Interviewer: The target is YwqN, an NAD(P)H-dependent FMN-containing oxidoreductase from Alphaproteobacteria: MSKVVCLLGSPRPGGNSDQLASRFCEAAEAQRAEILTHALRGLEYSGYVGDGAAGLDGPEDDLTPVLEDVKGADVLVLATPIYFCNMTGQMKLALDRFFGLFRPDYLTNPEPTEFKPGLALVLVQVQGEGSELYGDLLEQYGPALNRMGFARRELIRSCNVRAAGDVMSDTEALERAEKLAGELVKGESDGE

The starting design is a 63-residue minibinder: SNASAADFDFPNYDFDHPEVNEALRDYVAELYTFVHGGDPDDVTDERIDELIRESLAASEAAQ

Structure prediction before any mutation:
């Protein structure tokens, strides 16, 4: 059974990134994936606070159980609107906390982090601006994500969406979310 | 051959000659500073040796 962990970075419940992520998760669940969803709004947590020595664990806070779920994920969905040219601050703080998942022997371990081998990352990105902006955000994170061991990275993007519900008219983004969910979860299923 | 399989981010490790593996040493400096900050060029050879020993000791403790 594939496990999908979905982090919602929007400060607004039911916004376009929530809705697009929900379409992905519903399609994955229809393929019998287990879905664990965490809305980052309302959680109290800090960014990464490392001391530069062994013991890279971050603080114990509301993000701690989220990170435990992330360690067991086969698919990690990060869903965020574009705020100030990037993912939301809430999402970025959570992403920074992944530094706490480096193993004590990370410098000589070919699997340097506690992420499950083969973990796929899906960025669900919504924006009010047109497609000419912010299309390379996931690529900009690529070198860091490679060092953390993500095997596959996928983008689902919806542009020109502003009011809650606008994404429901973006049939191409919705269809991509459903198709990708099926592809990522079927890769984990046996051949029944 | 004695060569190990290569990985995109993890360097080829020469199992027969680990003490002279320049790729592992460069990898260690880059990854350590990626995690802890700083400039890889400021990580001394002595510090790299220490980091490798500590990491290998941590690996054995986990077994």
């Amino acid at each position: 059974m594939s496990k999908v962990v979905c982090l919602l970075g929007s400060p607004r419940p039911g916004g376009n990134s929530d809705q697009l992520a929900s379409r992905f998760c519903e399609a994955a669940e229809a393929q019998r994936a287990e879905i664990l969803t965490h809305a980052l709004r309302g959680l109290e947590y800090s960014g990464y606070v490392g001391d530069g020595a062994a013991g890279l664990d971050g603080p114990e806070d509301d993000l701690t159980p989220v990170l435990e779920d992330v360690k067991g994920a086969d698919v990690l969905v990060l869903a965020t609107p574009i705020y100030f040219c990037n993912m939301t601050g809430q999402m970025k703080l959570a992403l920074d906390r992944f530094f706490g998942l480096f193993r004590p022997d990370y410098l000589t371990n070919p699997e340097p982090t506690e992420f499950k081998p083969g973990l796929a990352l899906v960025l669900v990105q919504v924006q009010g601006e047109g497609s000419e902006l912010y299309g390379d955000l996931l690529e900009q994170y690529g070198p860091a994500l490679n060092r953390m061991g993500f095997a596959r990275r996928e983008l689902i993007r919806s542009c020109n969406v502003r009011a809650a519900g606008d994404v429901m008219s973006d049939t191409e983004a919705l269809e991509r979310a459903e198709k990708l969910a099926g592809e990522l979860v079927k890769g984990e299923s046996d051949g029944e | 051959s004695n060569a190990s399989a290569a990985d995109f981010d993890f360097p080829n490790y020469d199992f027969d000659h680990p003490e002279v593996n320049e790729a592992l040493r460069d990898y260690v400096a880059e990854l350590y500073t990626f995690v802890h900050g700083g400039d890889p060029d400021d990580v001394t050879d002595e510090r790299i040796d220490e980091l490798i020993r500590e990491s290998l000791a941590a690996s054995e403790a986990a077994q």

How does it sit?

Designer: All structures and outcomes here are computed predictions, not measurements. Two binder helices meet the target loop running from Phe102 to Pro110. On the first, Val28, Leu31 and Tyr32 contact target Leu107, while Phe34 lies among target Phe99, Phe102, Ala144, Arg147 and Met148. On the second, Ser55 and Ser59 hydrogen-bond to the loop. We compare each design with the best so far, the reference.

Interviewer: What do Leu24Val, Tyr27Phe and Asp41Ala do to the binder?

Designer: The modelled interaction gets much weaker, with no reliable placement. Tyr27, on the first helix, only grazes target Leu107 in the reference, and the others make no lasting contact, so the contacts leave this unexplained.

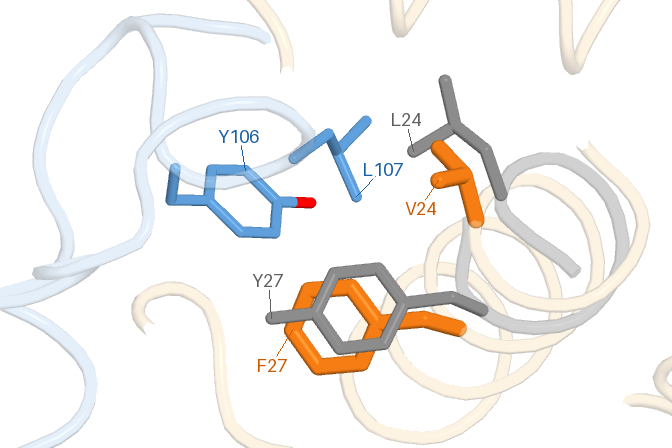
Tyr27Phe and Leu24Val overlaid on the earlier pose near target Tyr106 and Leu107, with old side chains gray, new ones orange and target residues blue. The close-ups each come from a single predicted structure, whose polar contacts are dashed; a bond that most other predictions lack is treated as absent in the text.

Interviewer: And Phe10Val with Glu30Tyr?

Designer: That is predicted to bind far worse, and its pose is uncertain. Phe10, in a binder loop, covers target Thr108, Asn109 and Pro110, which valine may be too short to do. Tyrosine also removes a negative charge near target Arg147. Either could matter.

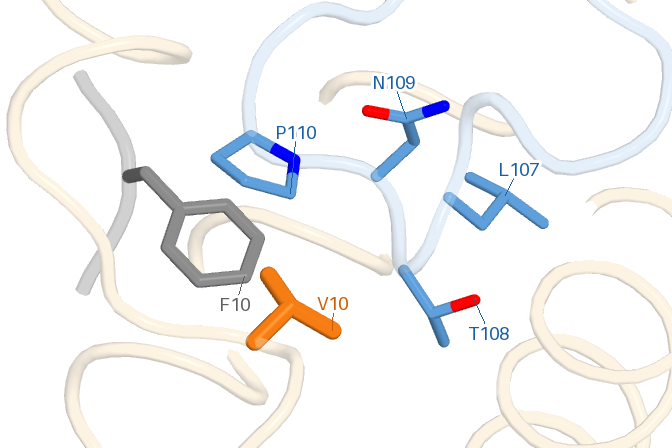
Phe10Val overlaid on the earlier pose beside target Leu107 through Pro110.

Interviewer: What about Phe34Leu and Leu51Asp?

Designer: The pair is inferior by the score and yields no dependable pose. Leucine offers less surface than Phe34 to a largely hydrophobic pocket, and aspartate puts a charge where the second helix meets nonpolar target Leu107. Both are plausible costs.

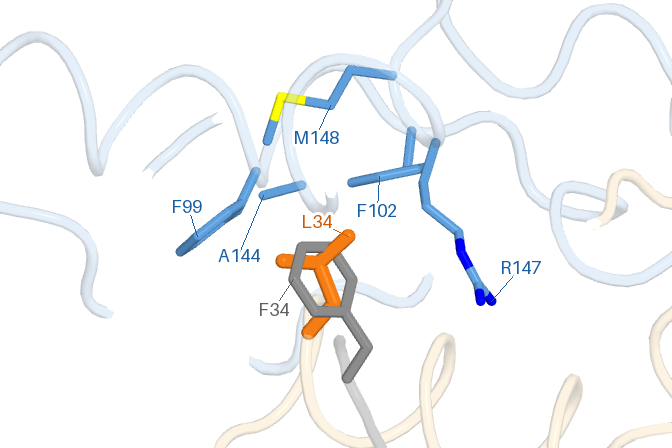
Phe34Leu with target Phe99, Phe102, Ala144, Arg147 and Met148.

Interviewer: Suppose we take Leu31Val and Leu51Ala.

Designer: The predicted interaction weakens. Val31 keeps target Tyr106 and Leu107 but no longer reaches Phe102, and Ala51 only brushes Leu107. Binder Ser55 gains a hydrogen bond to Leu107's backbone, but Tyr32 loses contact with that residue. Smaller side chains probably enclose it less well.

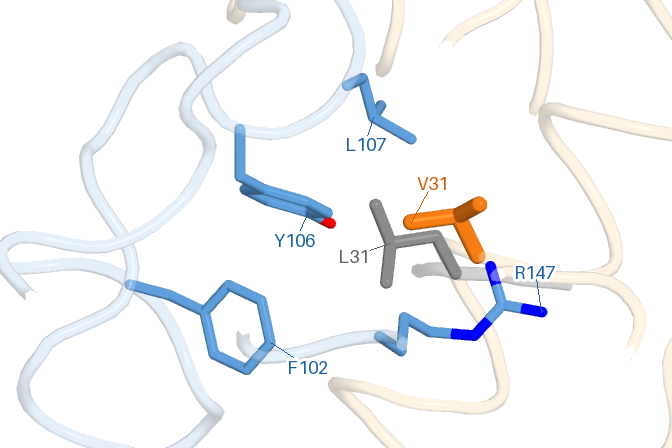
Leu31Val with target Phe102, Tyr106, Leu107 and Arg147.

Interviewer: How about Leu31Pro and Ser55Glu?

Designer: They are predicted to be strongly deleterious, leaving no trustworthy pose. Proline lacks the backbone hydrogen a helix needs. Ser55 hydrogen-bonds to the backbone of target Asp105 and Thr108, where a long, acidic glutamate might be both crowded and repelled.

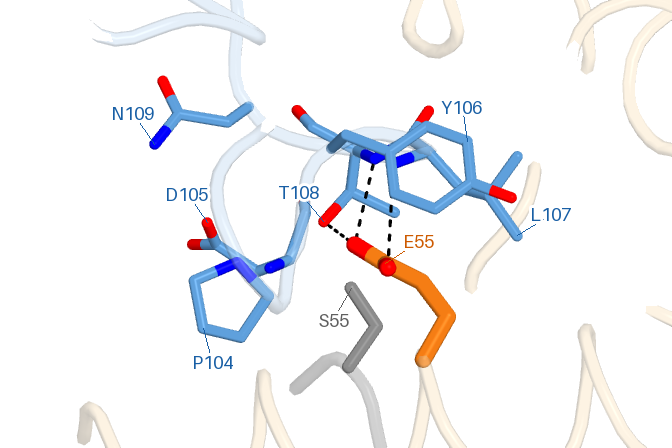
Ser55Glu beside target Pro104 through Asn109.

Interviewer: What comes of Tyr13Phe and His17Ala?

Designer: The modelled interaction gets stronger, and this becomes the reference. Neither loop position holds the target, before or after. Binder Ala5 now meets target Thr108, Asn109 and Pro110, while Phe10 gives up the latter two. The benefit may come indirectly, through a rearranged binder loop.

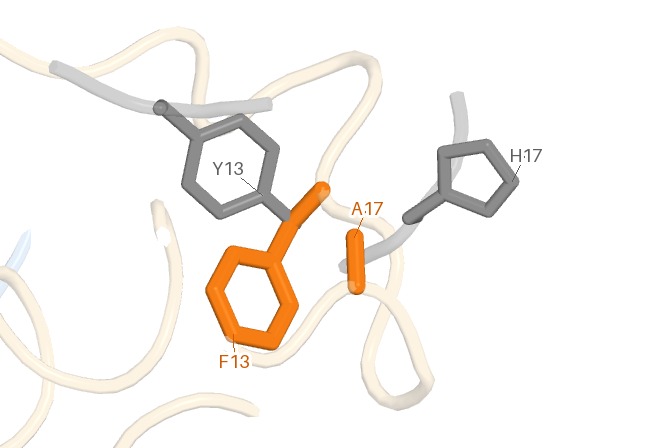
Tyr13Phe and His17Ala, with the old binder overlaid on the new pose and no target residue near enough to draw.

Interviewer: Next, Phe34Tyr, His36Gln and Ala58Met?

Designer: This design is predicted to bind worse. Tyr34 stays in the pocket but loses target Met148, perhaps because its hydroxyl fits poorly there. Gln36 lacks histidine's hydrogen bonds to target Tyr106 and the Gly52 backbone. Met58, on the second helix, adds contact with target Ala54, apparently without compensating.

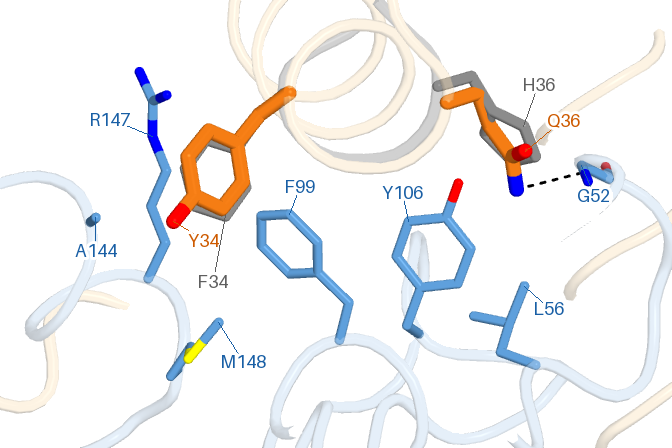
Phe34Tyr and His36Gln among target Gly52, Phe99, Tyr106, Arg147 and Met148.

Interviewer: And Leu24Val with Ala62Met?

Designer: The combination is superior by the score, so both carry forward. Val24, like leucine, stays off the target. Near the second helix's end, Met62 reaches target Pro104 and Asp105, which alanine does not. That added surface is the likelier explanation, though it isn't tested alone.

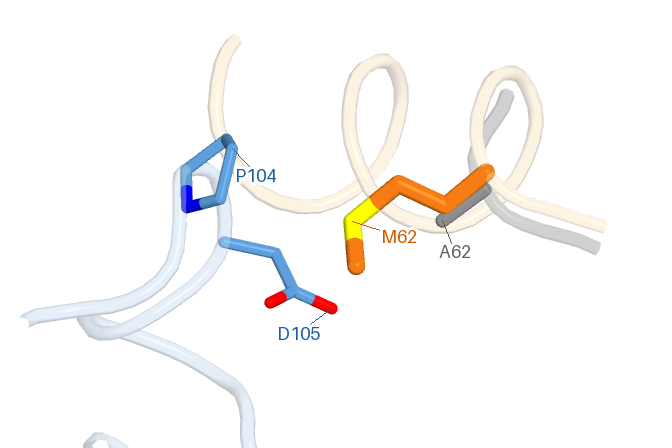
Ala62Met beside target Pro104 and Asp105.

Interviewer: What happens with Leu31Tyr and Ala58Lys?

Designer: Predicted binding gets much worse. Beyond leucine's contacts with target Tyr106 and Leu107, Tyr31 reaches Phe102, Pro112 and Arg147, hydrogen-bonding to the arginine's backbone. But the pose shifts, binder Ala5 lets go, and Lys58 loses target Asp105 despite their opposite charges. Extra bulk may gain local contacts at the expense of overall fit.

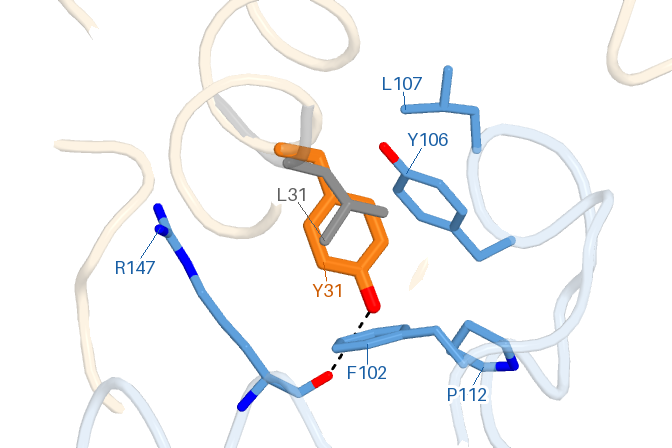
Leu31Tyr with target Phe102, Tyr106, Leu107, Pro112 and Arg147.

Interviewer: Consider Asp41Ala and Val43Ile.

Designer: They are predicted to be deleterious. Both lie between the helices and remain clear of the target. Binder Phe15 picks up target Thr108 while Ala5 loses its contacts, suggesting an indirect effect.

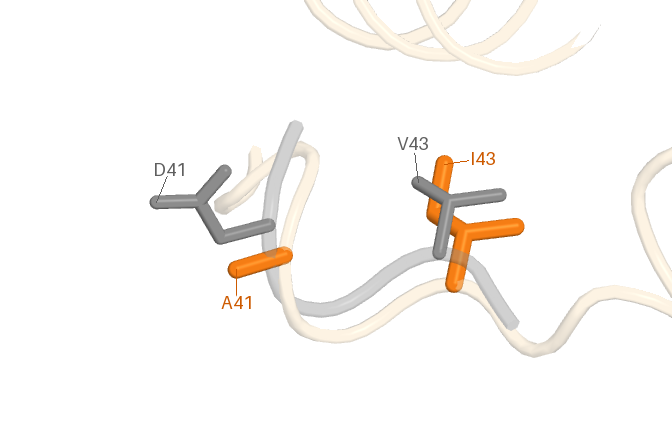
Asp41Ala and Val43Ile, with no target residue close enough to show.

Interviewer: What of Tyr27His and Ser59Ala?

Designer: By the score, that design is inferior. His27 gains a hydrogen bond to the backbone of target Leu107, but Ala59, having no hydroxyl, loses serine's bond to target Asp105. Binder Phe10 and Phe15 also take over Ala5's contacts. The exchange appears unfavorable.

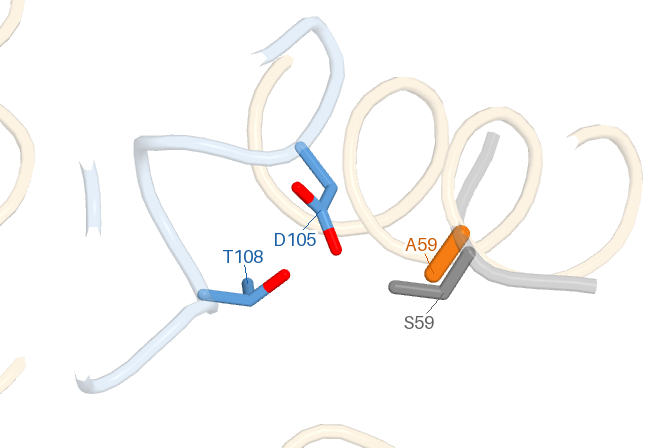
Ser59Ala beside target Asp105 and Thr108.

Interviewer: And Asn21Asp, Asp41Ala and Ile48Val?

Designer: The modelled interaction gets weaker. None engages the target in either form, yet the pose shifts and binder Ala5 again disengages. Every design with Asp41Ala is inferior, so the aspartate may support the binder's shape, but it never changes alone.

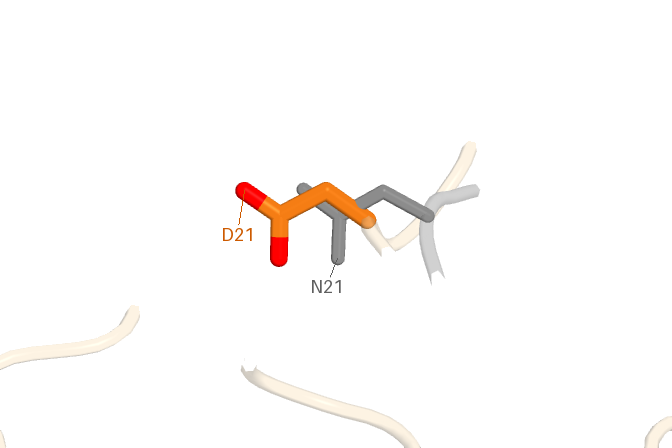
Asn21Asp, with no target residue within drawing range.

Interviewer: How do Ser1Leu and His36Phe fare?

Designer: They are predicted to bind worse. Leu1, at the binder's tip, merely skims target Arg147. Phe36 rests against target Gly52 and Leu56 but cannot make histidine's hydrogen bond to Tyr106. Glutamine loses it too, which suggests that bond matters.

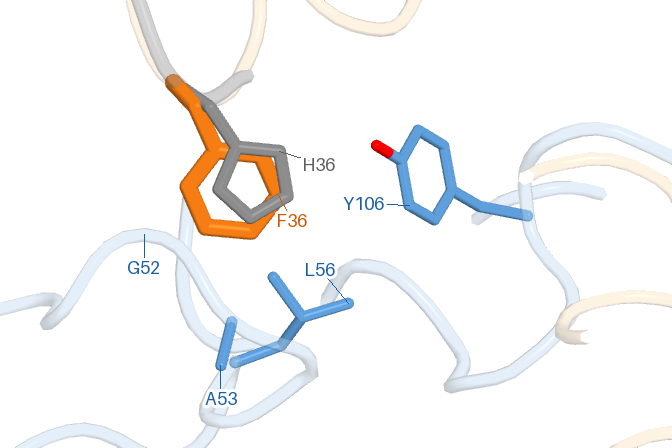
His36Phe with target Gly52, Ala53, Leu56 and Tyr106.

Interviewer: What about Val43Ile, Asp49Lys and Ile52Leu?

Designer: Together they are predicted to be beneficial and give a new reference. Positions 43 and 49 stay off the target, and Leu52 grazes target Thr108 as isoleucine does. Binder Tyr27 now lies against target Leu107 and hydrogen-bonds to its backbone, while Leu51 loses contact with it. The helices may settle differently, but no single replacement can take credit.

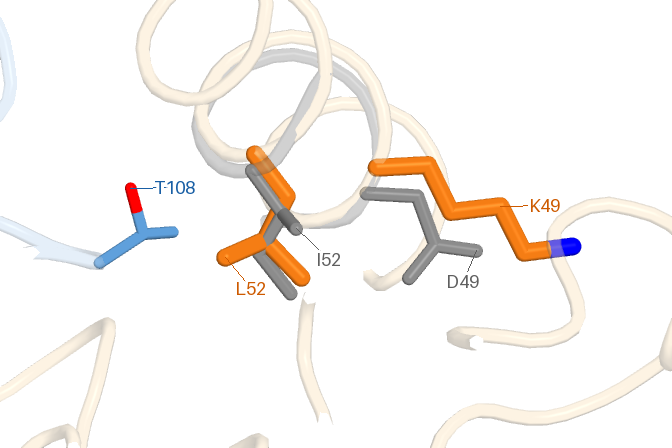
Ile52Leu and Asp49Lys, shown with target Thr108.

Interviewer: And Phe34Leu with Ser55Ala?

Designer: The computed interaction is weaker. Leu34 loses target Phe102 and Met148, consistent with a less filled pocket. Ala55 still touches target Asp105 and Thr108 but forfeits serine's hydrogen bonds. Binder Leu31's new contact with target Arg147 seems not to offset this.

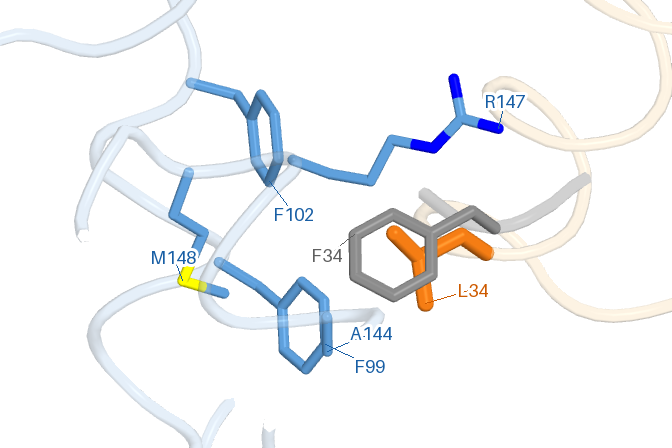
Phe34Leu amid target Phe99, Phe102, Ala144, Arg147 and Met148.

Interviewer: What do Ala6Val and Leu56Gln do?

Designer: That design is far inferior by the score. Val6 loses alanine's contact with target Pro110, and neighboring Ala5 detaches too. On the second helix, polar Gln56 scarcely meets target Thr108, which leucine rests against. Both may loosen the hold on that end of the target loop.

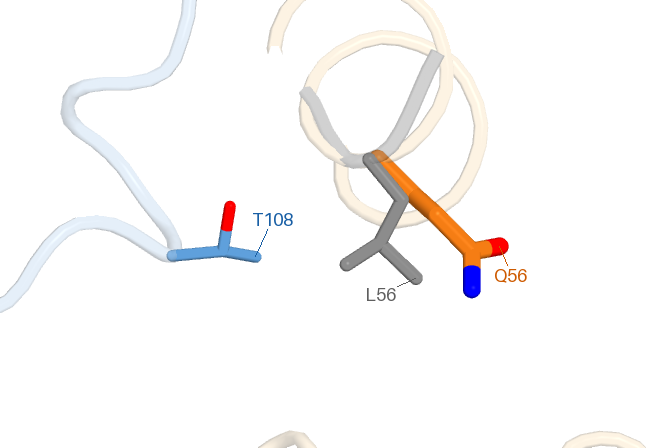
Leu56Gln beside target Thr108.

Interviewer: Which design is best overall?

Designer: The one carrying Tyr13Phe, His17Ala, Leu24Val, Val43Ile, Asp49Lys, Ile52Leu and Ala62Met. It is predicted to bind far better than the start, with a confidently modelled interface.

Its sequence is: SNASAADFDFPNFDFDAPEVNEAVRDYVAELYTFVHGGDPDDITDERIKELLRESLAASEAMQ

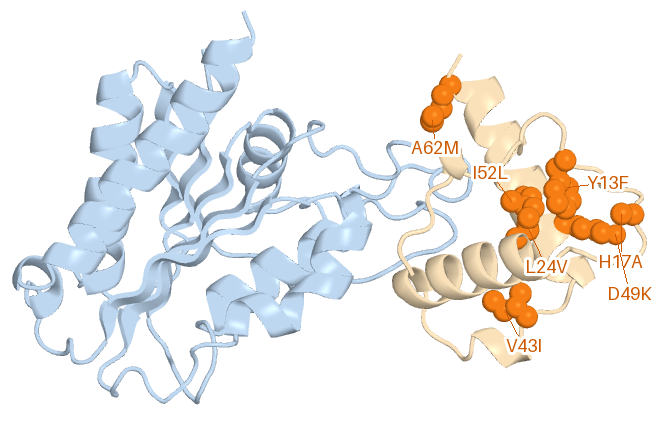
The final complex, with the target pale blue, the binder pale orange and side chains differing from the start as orange spheres.

Interviewer: So what does this target want from a binder?

Designer: Since replacements come in groups, individual roles are inferences. The predictions favor phenylalanine at binder position 34 for the pocket around target Phe99 and Met148, and medium-sized hydrophobic side chains, Val28, Leu31 and Val35, around target Phe102, Tyr106 and Leu107. They favor hydrogen bonds from binder Ser55 and Ser59 to target Asp105 and Thr108, His36 to Tyr106, and Tyr27 to Leu107's backbone. In the best model, binder Glu30 also forms a salt bridge with target Arg147.

At the edges, they favor small Ala5 and Ala6 against target Pro110, Phe10 and Leu56 against Thr108, and Ala58 and Met62 against Pro104. They disfavor resizing Leu31 or Phe34, proline within the first helix, removing the serine hydroxyls or His36, and polar replacements at 51 or 56. Positions away from the target deserve attention too, since most of the retained replacements make little or no contact with it.